# Fitting a helical minibinder to a VanZ-like protein

A surface that mixes oily and charged groups poses a chemical problem. A binder must cover the hydrocarbon while offering partners to any polar groups it cuts off from water. The target here, a VanZ-like domain-containing protein from Verrucomicrobiota, presented such a surface: largely hydrophobic helices, interrupted by charged side chains and bordered by polar loops.

Target sequence: MGKISVMRVKWKIALGLYCVAVLYLSSLPAKELPDQTAMVPDKVLHMIEYALMGILAWGAFGIGGGRFPWGLLVFCVCFGIGDECLQDWLDQARDPDVWDAAADAAGAFIGLLLSMVFWKR

The starting binder had 63 residues, forming two helices joined by a loop.

Starting sequence: SLIKLIKKIFKIFKKAVKFFKKLVKYGKKNGLSEDIVRRVARIYFLVQIILAVKEIEKEDEEQ

Backbone model:
């Protein structure tokens, strides 16, 4: 009983610190880099990133029972949109690309699905 | 312990910031896009965080 509670707290802290830290990383300048057009590796990287975030979110808040955690998917998607809005607001030479949000959502879905199947909570 | 976890995540964050800055310099030289640099830095950070939580969970279970 105490082990399970402590493990969930650790994952919750990790998720919270990750979210804050990532928003800080988004504020860092990268203006000198080229503004590339849509690239297949770019969308794949978005998917990998958000699959990992989905796994972290499942560690923090996942509940077993066979139901897909739609709430966690919504959280990941909203975080991705918010992060893009922050970068746009800070004028960090961000490509406005709704397909980045789609890749984020697909990645989070895959990460949560894999976690639900392979990481019992 | 939770304090150990928080300290480790902060160390990982500092490494991630340094890694991001190195990637920016590399991208200037080699033409990597801003988006690619940001994605790679975040993937690095996420992987290190997940591994760190699992490592500390295992250490705490052994105590």
């Amino acid at each position: 009983m105490g082990k399970i509670s402590v493990m969930r707290v650790k994952w919750k802290i990790a998720l919270g610190l990750y979210c804050v830290a990532v928003l800080y990383l988004s504020s860092l300048p990268a203006k000198e880099l080229p503004d590339q057009t849509a690239m297949v590796p770019d969308k794949v990287l978005h998917m990998i990133e958000y699959a990992l975030m989905g796994i972290l979110a499942w560690g923090a808040f996942g509940i077993g029972g066979g139901r897909f955690p739609w709430g966690l998917l919504v959280f990941c998607v909203c975080f991705g949109i918010g992060d893009e809005c922050l970068q746009d607001w800070l004028d960090q030479a961000r490509d406005p690309d709704v397909w980045d949000a789609a890749a984020d959502a697909a990645g989070a879905f895959i990460g949560l699905l894999l976690s639900m199947v392979f990481w019992k909570r | 312990s939770l304090i150990k976890l928080i300290k480790k995540i902060f160390k990982i964050f500092k490494k991630a910031v340094k890694f991001f800055k190195k990637l920016v310099k590399y991208g200037k030289k080699n033409g990597l896009s801003e988006d690619i640099v940001r994605r790679v830095a975040r993937i690095y950070f996420l992987v290190q965080i997940i591994l760190a939580v699992k490592e500390i969970e295992k250490e705490d279970e052994e105590q």

All structures and changes in binding were computed, not measured. Each mutant was made from the best design so far, called the baseline, and compared with it.

## 1. E34A/R39T

In the binder's second helix, E34 touched target L33 and formed a backbone hydrogen bond with P34. Binder R39 lay against target L45 and H46 and made a salt bridge with E49.

With E34A/R39T, engagement with the target was predicted to be impaired, so the baseline stayed. A34 kept the old contacts, but T39 lost H46 and the salt bridge. Leaving that acid without its partner was a plausible cost.

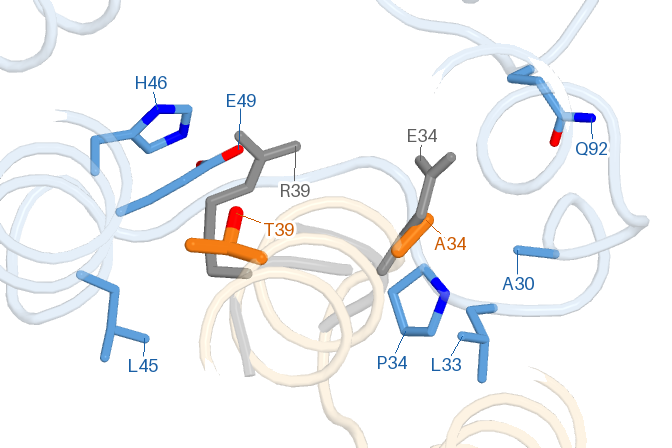
E34A/R39T near target L33, P34, H46 and E49, with old side chains gray, new ones orange and target residues blue. Dashes in these pictures mark polar contacts in a single prediction; the text goes by what most predictions agree on, which may be fewer bonds.

## 2. V24K/F45L/L46A

V24, in the binder's first helix, touched target L33. In the second, F45 covered target Y18, A21 and V22, while L46 met Y18, E49 and L52.

For this variant, the predicted strength of binding persisted, and the baseline was kept. The smaller L45 and A46 lost target V22 and E49, respectively. K24 formed a salt bridge with target E32, as binder K28 lost its own, and hydrogen-bonded to the backbone of target P29. Gains and losses may have cancelled.

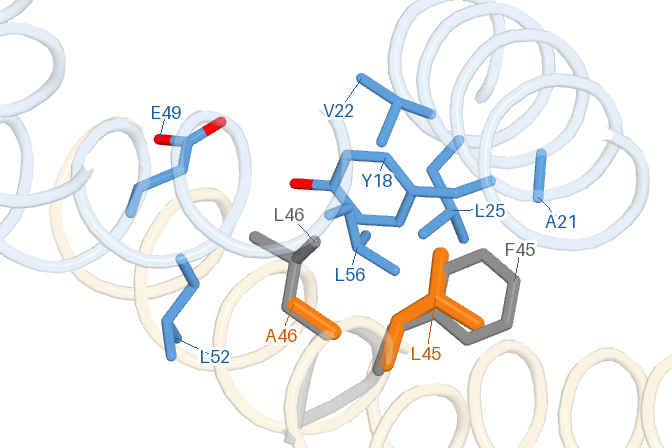
F45L/L46A beside target Y18, A21, V22, E49 and L52.

## 3. L2M/F13M/E34R

Along the binder's first helix, L2 touched target V9, K10 and I13, and F13 rested on A21 and Y24. Binder E34 lay beside target L33 and P34.

The modelled complex held far less tightly than the baseline, and the mutant was dropped. Both methionines kept the old contacts, and R34 even gained salt bridges with target D35 and D91. However, binder R38 lost hydrogen bonds to the backbone of target L25 and L28. The new arginine may have disturbed its neighbour, though the contacts did not clearly explain so large a loss.

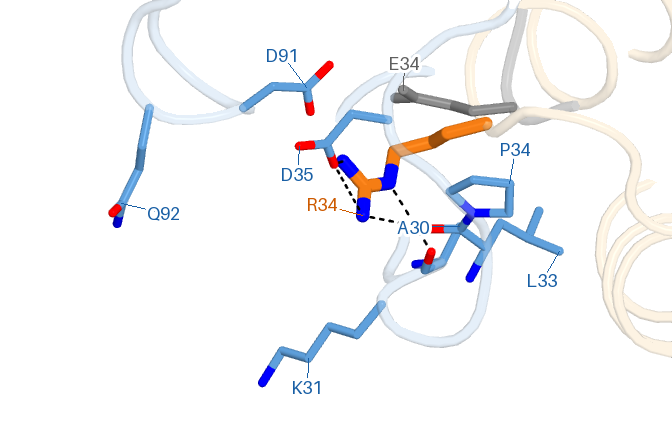
E34R among target A30, L33, P34, D35 and D91.

## 4. K28R/E57K

Binder K28 made a salt bridge with target E32. Near the end of the second helix, E57 lay against target W11 and hydrogen-bonded to it.

These mutations were expected to impair engagement and were not kept. R28 preserved the salt bridge, whereas K57 left W11 and only grazed target M7. Glutamate can accept a hydrogen bond from tryptophan's ring NH and lysine cannot, making E57K the likelier cause.

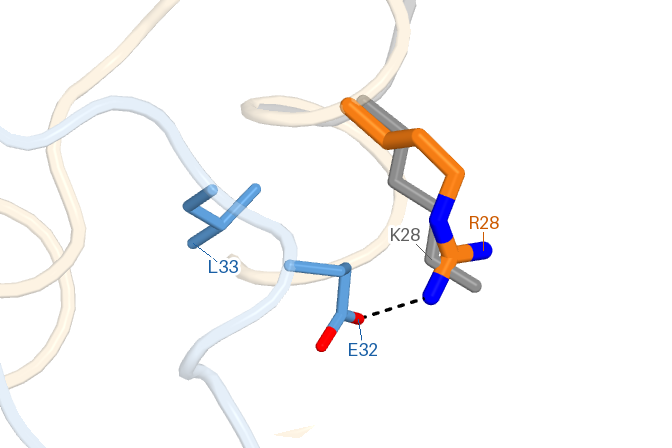
K28R beside target E32 and L33.

## 5. R38Y/R42H/V47I

All three sites lay in the binder's second helix. R38 hydrogen-bonded to the backbone of target L25, S26 and L28. R42 touched target V22, hydrogen-bonded to S26 and formed salt bridges with E49 and D83. V47 touched target L52.

Predicted binding grew stronger, and this mutant became the baseline. Y38 lay against target S26, A30 and Q87 and hydrogen-bonded to Q92 and the L28 backbone. H42 hydrogen-bonded to target S26 and E49 and touched V22 and L25, while I47 stayed on L52. Binder R39 picked up the bridge to D83. Rings bearing polar groups may have suited this mixed surface, but no single mutation could be credited.

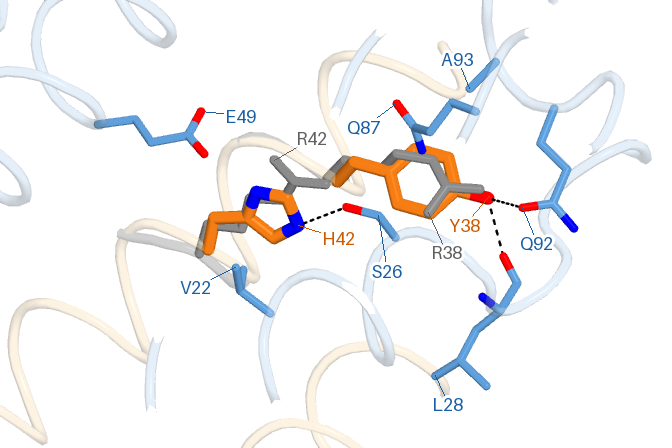
R38Y/R42H among target V22, S26, L28, E49, Q87 and Q92.

## 6. V53T

Binder V53, late in the second helix, touched target K10 and W11.

The V53T complex was predicted to hold more tightly and became the baseline. T53 kept both contacts and added target A14, while binder D60 settled against K10. Threonine resembles valine in shape but carries a hydroxyl, which perhaps suited the lysine's polar surroundings, although no new hydrogen bond appeared.

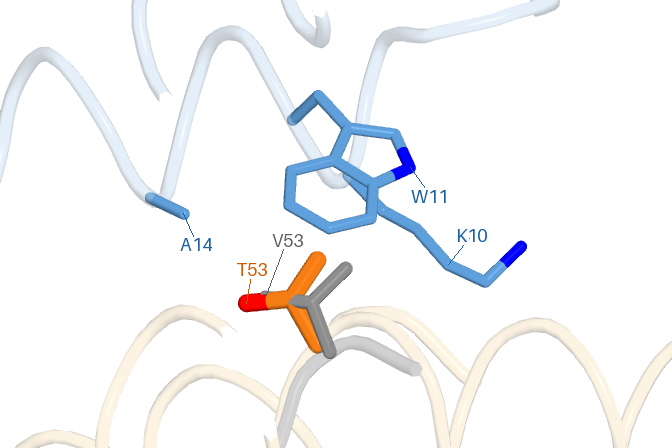
V53T beside target K10, W11 and A14.

## 7. F13T/E34L

Binder F13 covered target A21 and Y24. E34 now touched target A30, L33 and A93 and hydrogen-bonded to the backbone of P34 and A93.

Engagement was predicted to suffer with F13T/E34L, so the baseline stood. T13 only brushed A21, and L34 lost A30 and A93. Removing a broad ring and a side chain that accepts hydrogen bonds could each have contributed.

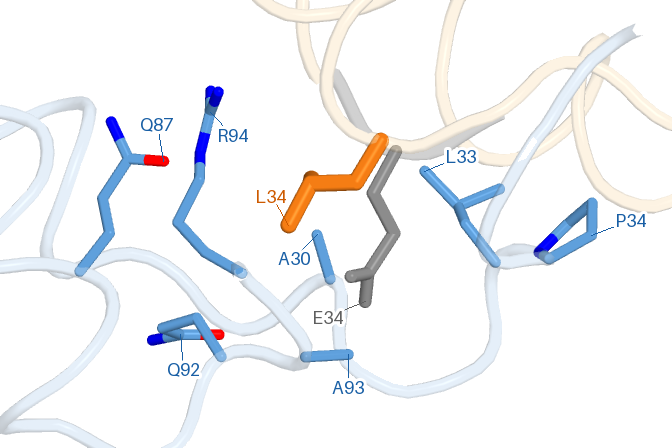
E34L near target A30, L33, P34 and A93.

## 8. E34D/I56Q

Binder E34 reached target A30 and A93, despite lying near the like-charged target D35. Binder I56 rested against target K10.

For this variant, computed binding weakened, and neither mutation was kept. Q56 still touched K10. D34 remained near target D35 but lost A30 and A93, suggesting that the shorter acid kept the repulsion without the useful reach.

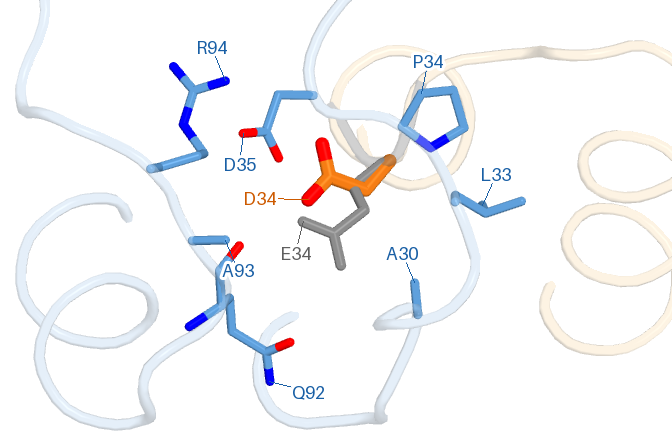
E34D near target A30, L33, D35 and A93.

## 9. F20Y/I50F

F20, in the binder's first helix, touched target L28. I50, in the second, fitted against target W11, L52 and L56.

The modelled complex was far weaker than the baseline, and the mutant was discarded. Y20 added hydrogen bonds to the backbone of target L28 and P29. F50 kept W11 but left both leucines for target W119. The rigid ring probably fitted poorly where isoleucine had sat, though the tyrosine could also have carried a cost.

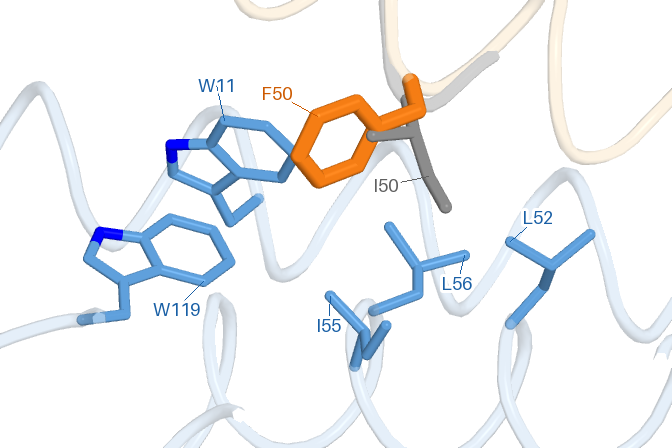
I50F among target W11, L52, L56 and W119.

## 10. Y38I/R39T

Binder Y38 touched target S26, A30, Q87 and A93 and hydrogen-bonded to L28 and Q92. Binder R39 bridged target E49 and D83 and touched L45 and H46.

This pair was expected to impair engagement severely, and the baseline stayed. I38 touched only Q87, and T39 only L45 and E49. These short side chains gave up the hydrogen bonds and salt bridges, which probably accounted for the loss.

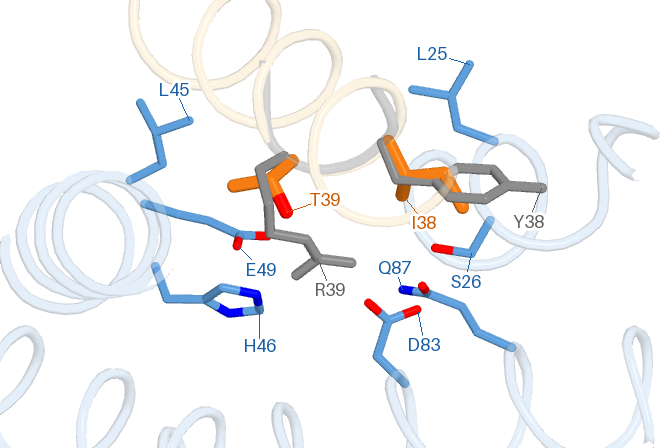
Y38I/R39T near target S26, H46, E49, D83 and Q87.

## 11. K21Y

K21, in the binder's first helix, had no lasting contact with the target.

Predicted binding held about level, so the mutation was not adopted. Y21 reached target L28, but a contact at the rim, on a leucine already covered by the binder, apparently added little.

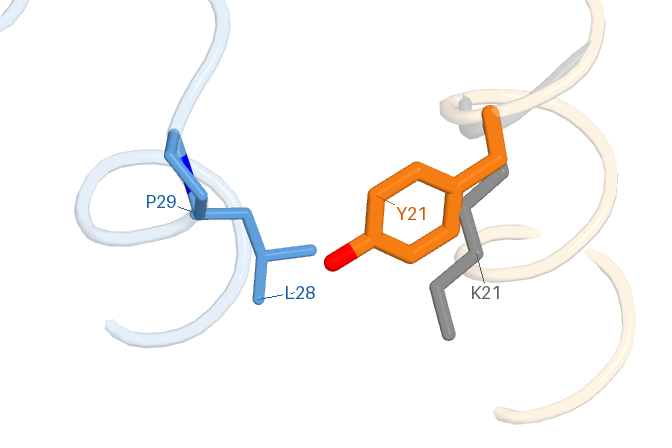
K21Y beside target L28 and P29.

## 12. L2E/V40M

Binder L2 touched target V9, K10 and I13. V40, in the binder's second helix, only skimmed target L45.

The complex was predicted to hold more tightly, making this mutant the baseline. E2 gave up V9 but kept K10 and I13 and formed a salt bridge with the lysine. M40 remained marginal. The new charge pair was the more visible explanation, although the mutations were never separated.

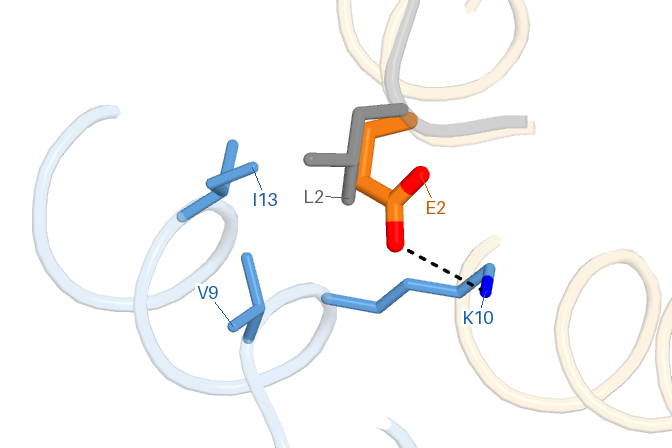
L2E beside target V9, K10 and I13.

## 13. S1V/I47L

S1, at the binder's tip, just brushed target K10, and binder I47 rested on target L52.

With S1V/I47L, predicted engagement fell sharply, and the mutant was rejected. V1 made no lasting contact and L47 hardly reached L52, while binder V17 and F45 both lost target L25. Valine and isoleucine, which branch next to the backbone, had both reached L52, so leucine's different shape may have shifted the fit.

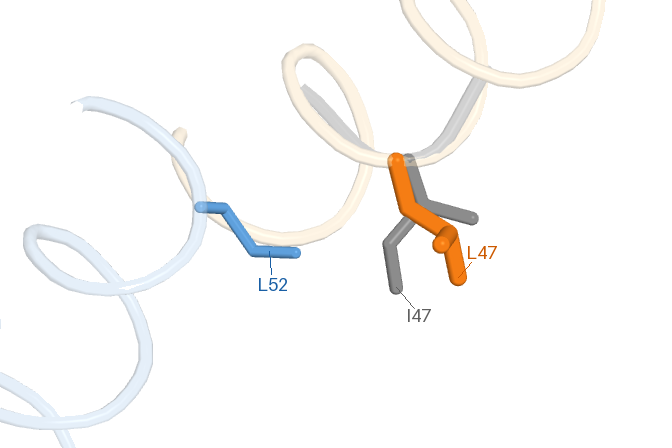
I47L beside target L52.

## 14. L5Q/L32I/R39Y

Binder L5 lay against target K10, and L32, in the binder's loop, grazed target L33, P34 and T37. Binder R39 paired with target E49 and D83.

Computed binding shrank greatly, leaving the baseline in place. Q5 hydrogen-bonded to K10, but binder E2 lost its salt bridge there, and I32 stayed peripheral. Y39 hydrogen-bonded to target H46 but could not balance either acid's charge. As with threonine at this position, the missing positive charge was a likely contributor.

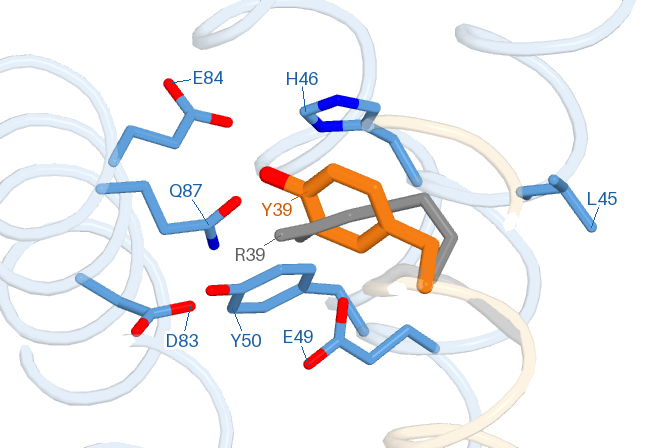
R39Y among target L45, H46, E49 and D83.

## 15. G31N/L32M

Both sites lay in the binder's loop. G31 lightly touched target P34, Q36 and T37, and L32 brushed L33, P34 and T37.

The modelled complex held about as tightly as the baseline, which was retained. Both new residues lost T37 and otherwise made only glancing contacts, suggesting that these side chains contributed little.

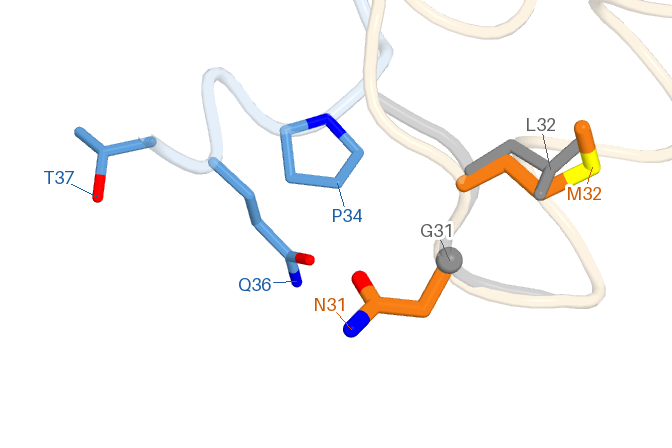
G31N/L32M near target P34, Q36 and T37.

## 16. H42Q

Binder H42 touched target V22, L25 and E49 and hydrogen-bonded to S26 and E49.

H42Q was predicted to impair engagement and was not kept. Q42 retained V22 and the bond to S26 but lost L25 and the bond to E49. Binder V17 and F45 also lost target L25. Histidine's compact ring probably combined packing and hydrogen bonding better than the flexible amide.

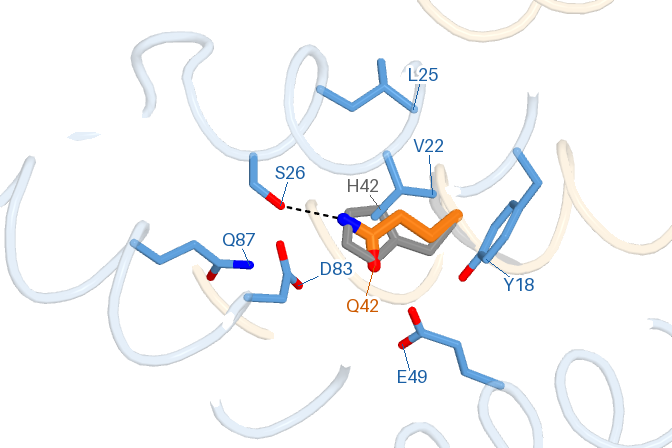
H42Q among target V22, L25, S26 and E49.

## The final design and what the target wants

The best design was mutant 12, carrying L2E/R38Y/V40M/R42H/V47I/V53T. It was predicted to bind far better than the start, with a confidently modelled interface.

Final sequence: SEIKLIKKIFKIFKKAVKFFKKLVKYGKKNGLSEDIVYRMAHIYFLIQIILATKEIEKEDEEQ

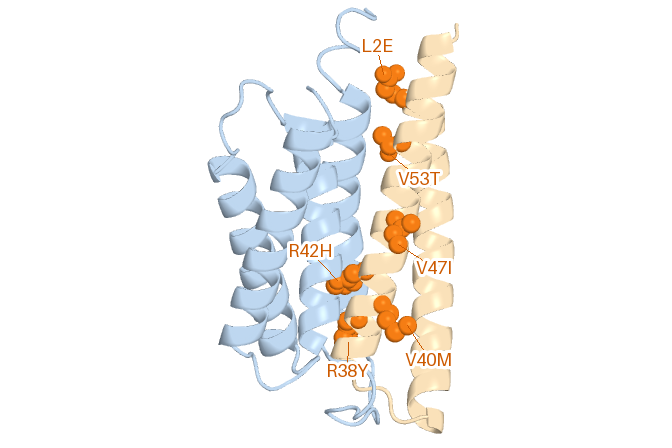
The final complex, with the target pale blue, the binder pale orange and side chains that differ from the start as orange spheres.

The predictions favored a polar centre on the binder's second helix: tyrosine at 38 for the target's loops, arginine at 39 for target E49 and D83, and histidine at 42 for S26 and E49. Every mutant replacing binder E34 fared worse, though each carried other mutations.

Around this centre, the preferred designs kept hydrophobic side chains of matching shape: F13 on target A21 and Y24, I47 on L52, and I50 against W11, L52 and L56. Near target K10 and W11, they carried polar residues, with acids at binder positions 2, 57 and 60 and threonine at 53.

The predictions argued against removing the charge at binder position 39, shrinking 13 or 38, or placing leucine at 47, phenylalanine at 50 or lysine at 57, though all these lessons came from combined mutations. Extra contacts alone were no guarantee of stronger predicted binding, and the changes at binder positions 21, 31 and 32 made little difference.